# Fitting a nanobody around a proline

Start with a proline. It sits in a surface loop of our target, the glucosyl-3-phosphoglycerate/mannosyl-3-phosphoglycerate phosphatase from Luteitalea, offering a nonpolar ring and a backbone carbonyl. Nearby lie a strand and a helix, and facing them is our binder, a nanobody. All structures and binding effects here are model predictions, so experiments might disagree.

Here is the target: MRLIVTDLDGSLIDHDTYLADAARPALDAARAAGVPIVPCSSKTLAEMRRLVVQVDLVPAPLIVENGGALWFPADWPRLPPGTAALGDRSALLILGADVAWLRPRLDLVAAATGTSARGFSRMTDAEVAHRTGLTLDVAALARKRQFSEPFLCEGDEVPLRTLDDAARRVGARVTRGGRFFHLTGDTDKGVAVNVLRACCPPGVRLLGLGDAPNDISLLKAVDDPVIVPGVAGTLHPDLVAALPLASHASSTGPFGWNAAVLDWLVATEPQR

And the starting nanobody: EVQLVESGGGLVQAGGSLRLSCVASGITSSLFFMAWYRQPPGNERDWVATIYSSNTRYADSVKGRFTVSRDNAKNTLYLQMNSLEPEDTATYYCWDVVNRIWGQGTLVTVSS

Computed backbone of the complex, before any changes:
Amino acid sequence: MRLIVTDLDGSLIDHDTYLADAARPALDAARAAGVPIVPCSSKTLAEMRRLVVQVDLVPAPLIVENGGALWFPADWPRLPPGTAALGDRSALLILGADVAWLRPRLDLVAAATGTSARGFSRMTDAEVAHRTGLTLDVAALARKRQFSEPFLCEGDEVPLRTLDDAARRVGARVTRGGRFFHLTGDTDKGVAVNVLRACCPPGVRLLGLGDAPNDISLLKAVDDPVIVPGVAGTLHPDLVAALPLASHASSTGPFGWNAAVLDWLVATEPQR
Amino acid sequence: EVQLVESGGGLVQAGGSLRLSCVASGITSSLFFMAWYRQPPGNERDWVATIYSSNTRYADSVKGRFTVSRDNAKNTLYLQMNSLEPEDTATYYCWDVVNRIWGQGTLVTVSS
């Protein structure tokens, strides 16, 4: 069995247009080979359900909110222990912490670091759209958080390590994805990948693709990690440092993603 | 080969407590992703609790009464069972999700 686990923004999805058109050949080749593609993102379940329809992905598990949960489509053959059925025959395994538990902890982190942290829960859809560049309807889906609280620090930038150290004292974590920090429980993308792998057949081979530091854990958990170059065409230095043996996509965004996946599908094709 | 051995089962009165242990041994033993199941007499195995990374989840029937934990230094998974009820009577199994290995089980009998 082969499986592709991929970050969305800046990897499969063009950072500026939110389109995956350049990746269509690899998406079609993976479908023809029966290789599932598992999106692994900071996005909410609501956002990712819309996106998988727009990109026309074959039903597969979704890793949502930076590993806060694993979602399984109807009839997925092997569910992890503790996975709960949803009303539409899909299923959910919670790996992180409920956002209601997280929100008071954002206030504690802000107090401990002397920062003016402001999370999505204290913003309107219009404010989120303005600050993210998302359309109003996509911003509304991004606000349907279950397992993470994205936030900004108003004023002077606080180092990520300072925020994360404060979060750890209250049982939470802070990561950075682009302009926003994300408060989560004790989980990451790599935890979710490891849980998914444990429920796959023995000898499953995982391709992983990502472009940002919050993908380090994902890329460390797969068999074949690929770093996708950023918008400027350069590899993120933190990824290169953390993953010195990872392969590099030849181009940014969905163009590099497409080529790397096509090459990988050929290189790992079953001999018979 | 990974092996799992449960212990700590026995006869206990309703309202009592027991702690079950599951000792893992073998070359690839890992406590990263473990579960407890139970099989009541004449029934199928039911999920009880899961531990993965630093997170735990529980079946509704045991939430607030049972606690799963592990000691990586002893390579041991625990199930602390409090406020036991007669319906908790079952053979309890640990399950290593990564290696797909069941333990042999330990019987818990809760008398009224």

Numbering runs sequentially along each chain, without an antibody scheme. Our proline is the target's P81. Each trial mutates the baseline, meaning the best design so far.

## The helix and the loop beyond it

Trial 1 pairs S53Y in CDR2 with W95R in CDR3, and predicted binding worsens. Originally, the binder's S53 rests against the target's V191, while its W95 grazes P81. The variant has no reliable pose, so we can only suspect that the tyrosine is too bulky or the new charge poorly placed.

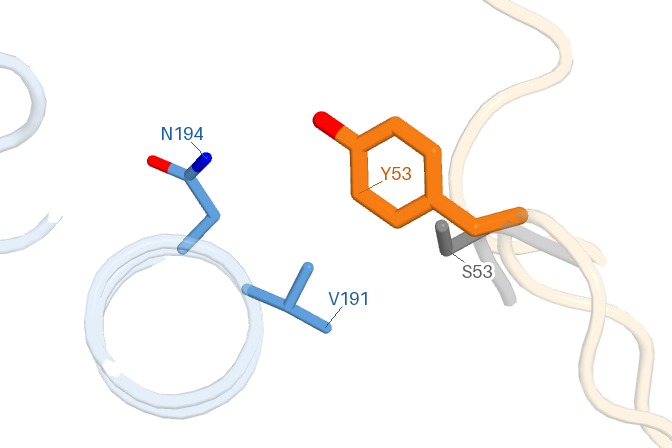
S53Y laid onto the earlier pose near the target's V191 and N194, with the old side chain gray, the new one orange and target residues blue. Here and below, any dashes link polar atoms that lie close in one sampled model; the text counts only contacts that most of the models share.

Trial 2, F33V in CDR1 with R100W in CDR3: a worse binder, by prediction. The baseline's F33 covers the target's P80, P81, V195 and A198. Its R100 hydrogen-bonds to the backbone of the target's C200 and touches P202, though it lies near the like-charged R78. The variant cannot be placed confidently, and either lost side chain could be why.

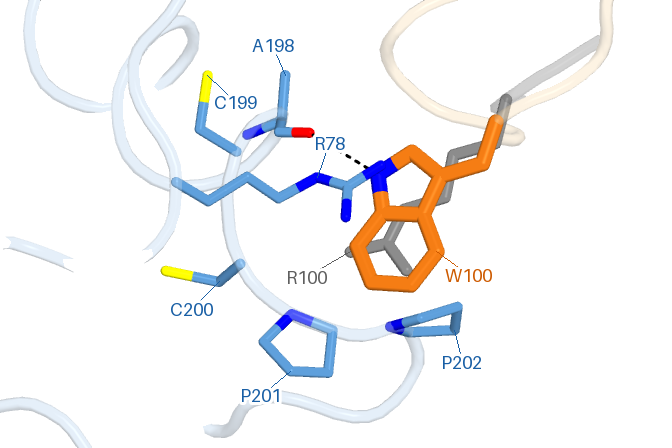
R100W beside the target's R78, C200 and P202.

## CDR2, from the proline to the aspartate

In trial 3, T50A in CDR2 with N99K in CDR3 raises predicted binding. The binder's T50 hydrogen-bonds to the backbone of the target's P81, whereas alanine simply sits against the proline. The binder's Y52 now makes that bond, giving up one to the target's I94, and gains contact with P81 and V195. Perhaps the smaller residue makes room for it. Position 99 has no lasting contact before or after, but we cannot separate the mutations. Both join the baseline.

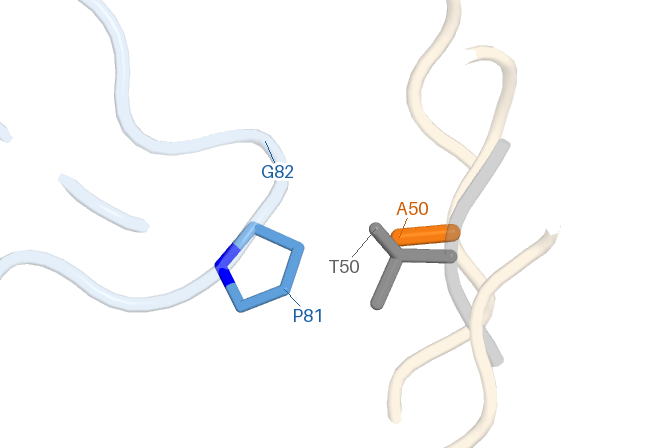
T50A next to the target's P81 and G82.

Trial 4's S53N leaves the nanobody a stronger binder in the model. In this baseline, the serine hydrogen-bonds to both backbone and side chain of the target's D186. Asparagine keeps only the backbone bond. The binder's S54 gains contact with D186, and its R57 loses a bond to the target's G82. A small amide plausibly suits this polar spot, though the contacts don't clearly explain the gain. We keep it.

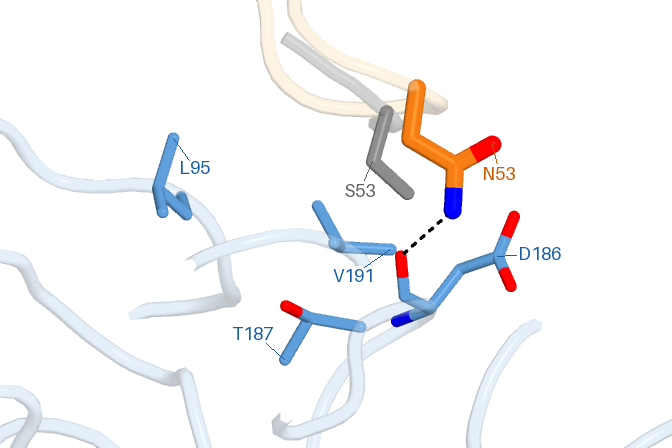
S53N with the target's D186, T187 and V191.

Trial 5 combines F33R with Y52L, and predicted binding worsens sharply. The baseline's F33 now lies along the target's helix at V191, N194 and V195, while its Y52 bonds to the P81 backbone and contacts L93, L95 and V195. No dependable pose emerges. Arginine brings charge to a largely greasy surface and leucine lacks a hydroxyl, so both are suspects.

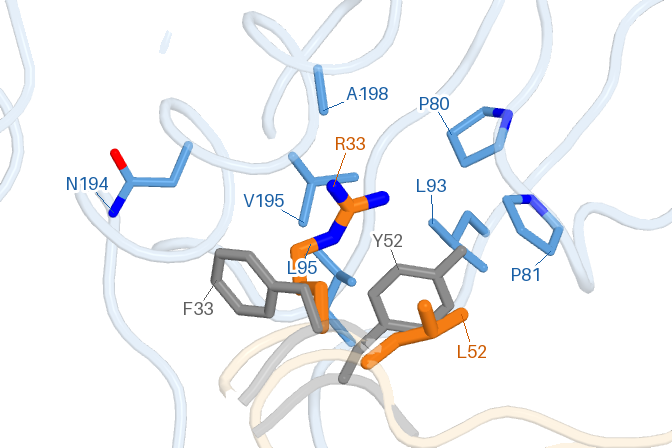
Y52L and F33R laid onto the earlier pose, with the target's P81, L93, L95 and V195.

## The helix face and the strand

Trial 6, T56I in CDR2 with V98L in CDR3: a better predicted binder. The binder's V98 only brushes the target's A198, but the longer leucine reaches N194. The binder's R100 gains a backbone bond to the target's R197 and contact with A198, and its N53 settles against D186. Position 56 holds no steady contact either way. Leucine's reach is the tempting explanation, but it isn't tested alone. Both mutations carry forward.

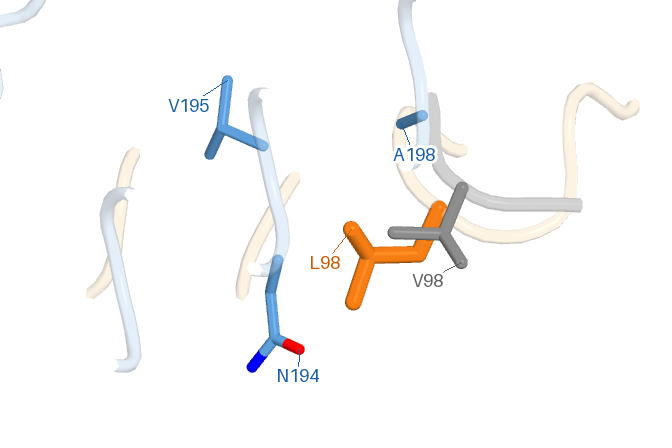
V98L facing the target's N194, V195 and A198.

In trial 7, F33Y alone lowers predicted binding. By now the phenylalanine touches just the target's V191. Tyrosine instead meets P80, P81, L93 and V195, and hydrogen-bonds to the P81 backbone. But notice that the binder's Y52 loses its own bond to P81 and its contact with V195. The two tyrosines appear to compete, so a residue can gain contacts at the design's expense.

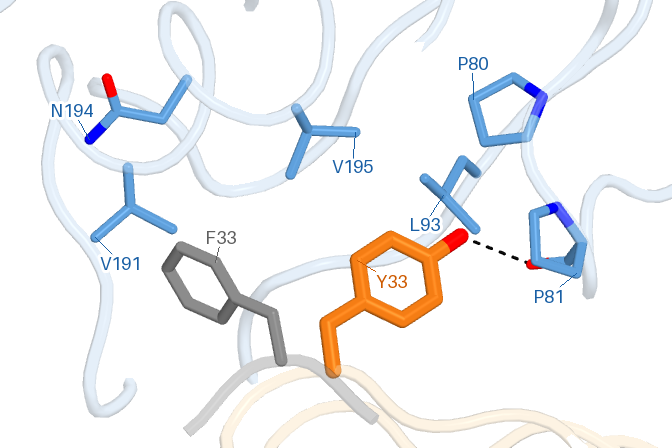
F33Y among the target's P80, P81, L93 and V195.

Trial 8's N55H and L98Y leave us a much weaker binder, as modelled. In CDR2, N55 hydrogen-bonds to the backbone of the target's L95 and D186; histidine merely leans on I94. At the binder's position 98, tyrosine only skims the helix where leucine held N194, and the neighboring R100 loses its bond to the target's R197. Either ring may fit poorly where a smaller side chain serves.

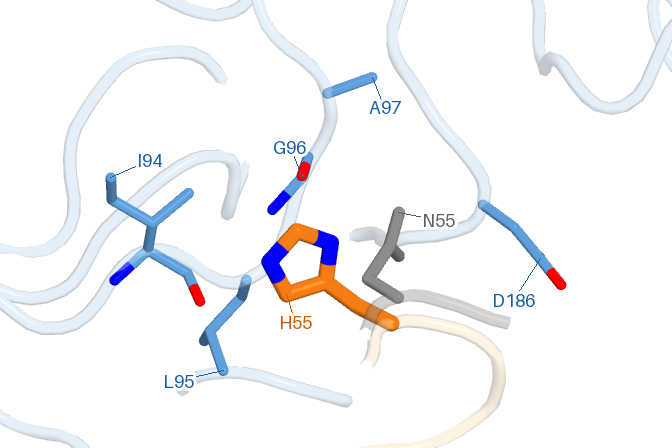
N55H beside the target's I94, L95, G96 and D186.

Trial 9 brings Y52Q and S54Y, both in CDR2, and predicted binding falls steeply. The baseline's Y52 bridges the target's P81, L93, L95 and V195, and its S54 hydrogen-bonds to D186. We get no trustworthy pose. Glutamine can donate a hydrogen bond but has no ring to cover that patch, and tyrosine may crowd the aspartate.

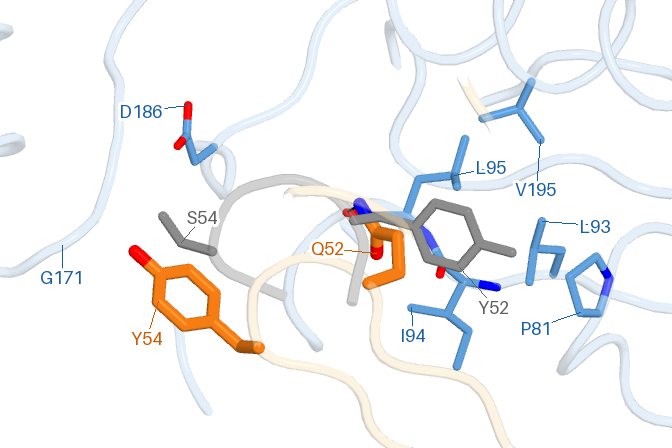
Y52Q and S54Y laid onto the earlier pose, with the target's P81, L93, L95 and D186.

## CDR1 and the edges of the site

Trial 10, F32K in CDR1: a better binder, the model predicts. The phenylalanine touched the target's helix at the start, but has no steady contact in this baseline, and neither does lysine. The binder's L98 gains the target's V195, while its N55 lets go of L95. These small shifts don't really explain the improvement. K32 joins the baseline.

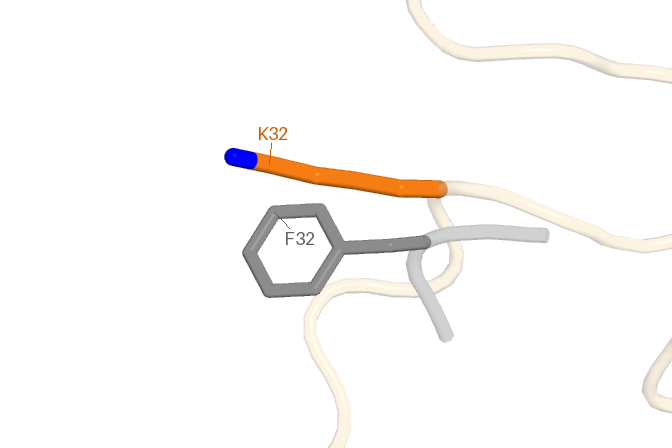
F32K, with no target residue close enough to be drawn.

In trial 11, T28N with F33Y, both in CDR1, greatly lowers predicted binding. Position 28 makes no steady contact as either residue. The binder's Y33 again leaves the target's V191 to bond with the P81 backbone, and again its Y52 loses that bond. Its N53 and L98 also slip from the target's D186 and N194. This supports the competition idea, though T28N may contribute.

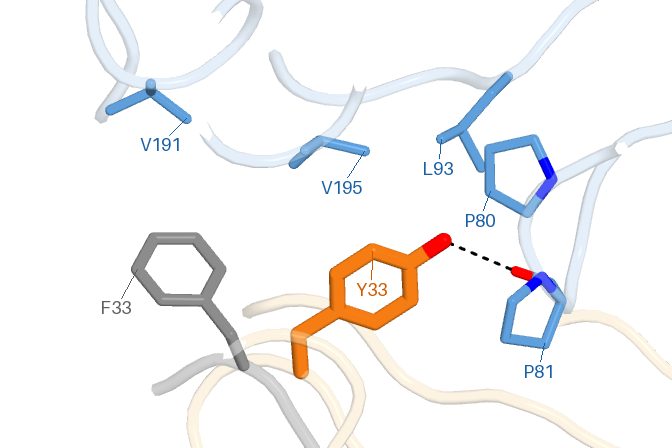
F33Y with the target's P81, L93, V191 and V195.

Trial 12's R57Y and R100S leave the nanobody a far weaker predicted binder. In CDR2, R57 scarcely reaches the target, while tyrosine contacts its G82 and bonds to the I94 backbone. But the binder's R100 bonds to the backbone of the target's R197, A198 and C200, and serine only grazes A198. Arginine suits the free carbonyls at a helix's end, so its loss probably outweighs the tyrosine's gains, although neither mutation is isolated.

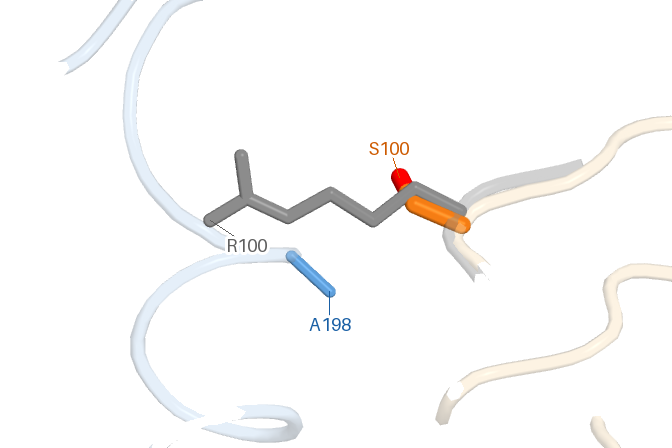
R100S near the target's A198, with the old binder laid onto the new pose.

## Between the proline and the leucines

Trial 13 tries Y52H alone, and predicted binding worsens greatly. The binder's tyrosine bonds to the target's P81 backbone while nestling against P81, L93, L95 and V195. With histidine, the model finds no convincing pose. This ring is shorter and more polar, and likely cannot do both jobs.

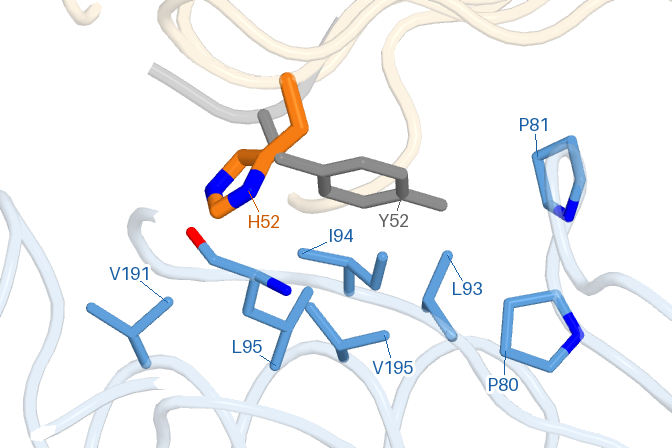
Y52H among the target's P81, L93, L95 and V195.

Trial 14, Y52F: a much worse binder, by prediction. Phenylalanine still contacts the target's P81, L93 and L95, but loses V195 and the hydrogen bond. The binder's R100 also loses its bonds to the target's A198 and C200, and its K32 ends up near the like-charged R173. We have removed only a hydroxyl, which suggests that its bond helps set the whole pose.

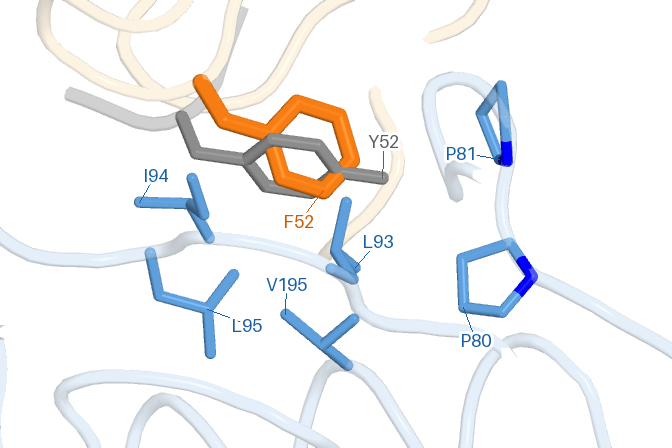
Y52F among the target's P81, L93, L95 and V195.

## What this target wants

The best design comes from trial 10 and carries F32K, T50A, S53N, T56I, V98L and N99K. Its modelled interface is confident, and it is predicted to bind far better than the start.

Here is its sequence: EVQLVESGGGLVQAGGSLRLSCVASGITSSLKFMAWYRQPPGNERDWVAAIYNSNIRYADSVKGRFTVSRDNAKNTLYLQMNSLEPEDTATYYCWDVLKRIWGQGTLVTVSS

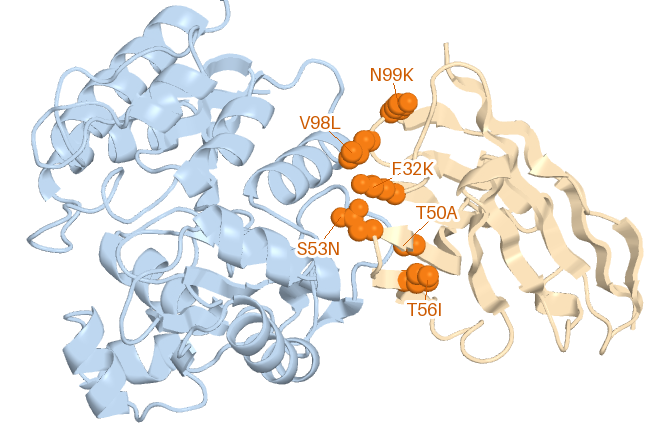
The final complex, with the target pale blue, the binder pale orange and side chains that differ from the start as orange spheres.

Above all, the predictions favor tyrosine at binder position 52, its ring against the target's L93, L95 and V195 and its hydroxyl bonded to the P81 backbone. The binder's A35, Y37, W47 and small A50 surround that proline.

They also favor asparagines at binder positions 53 and 55, bonding to the backbone of the target's D186 and I94. Along the target's helix, they favor the binder's F33 on V191, L98 on N194 and V195, and R100 at the far end, though the evidence for positions 50, 55, 98 and 100 comes from paired mutations.

The predictions argue against replacing the binder's Y52 or adding a rival hydroxyl at 33. More tentatively, avoid giving up its R100 or putting bulky rings at 53, 54, 55 or 98.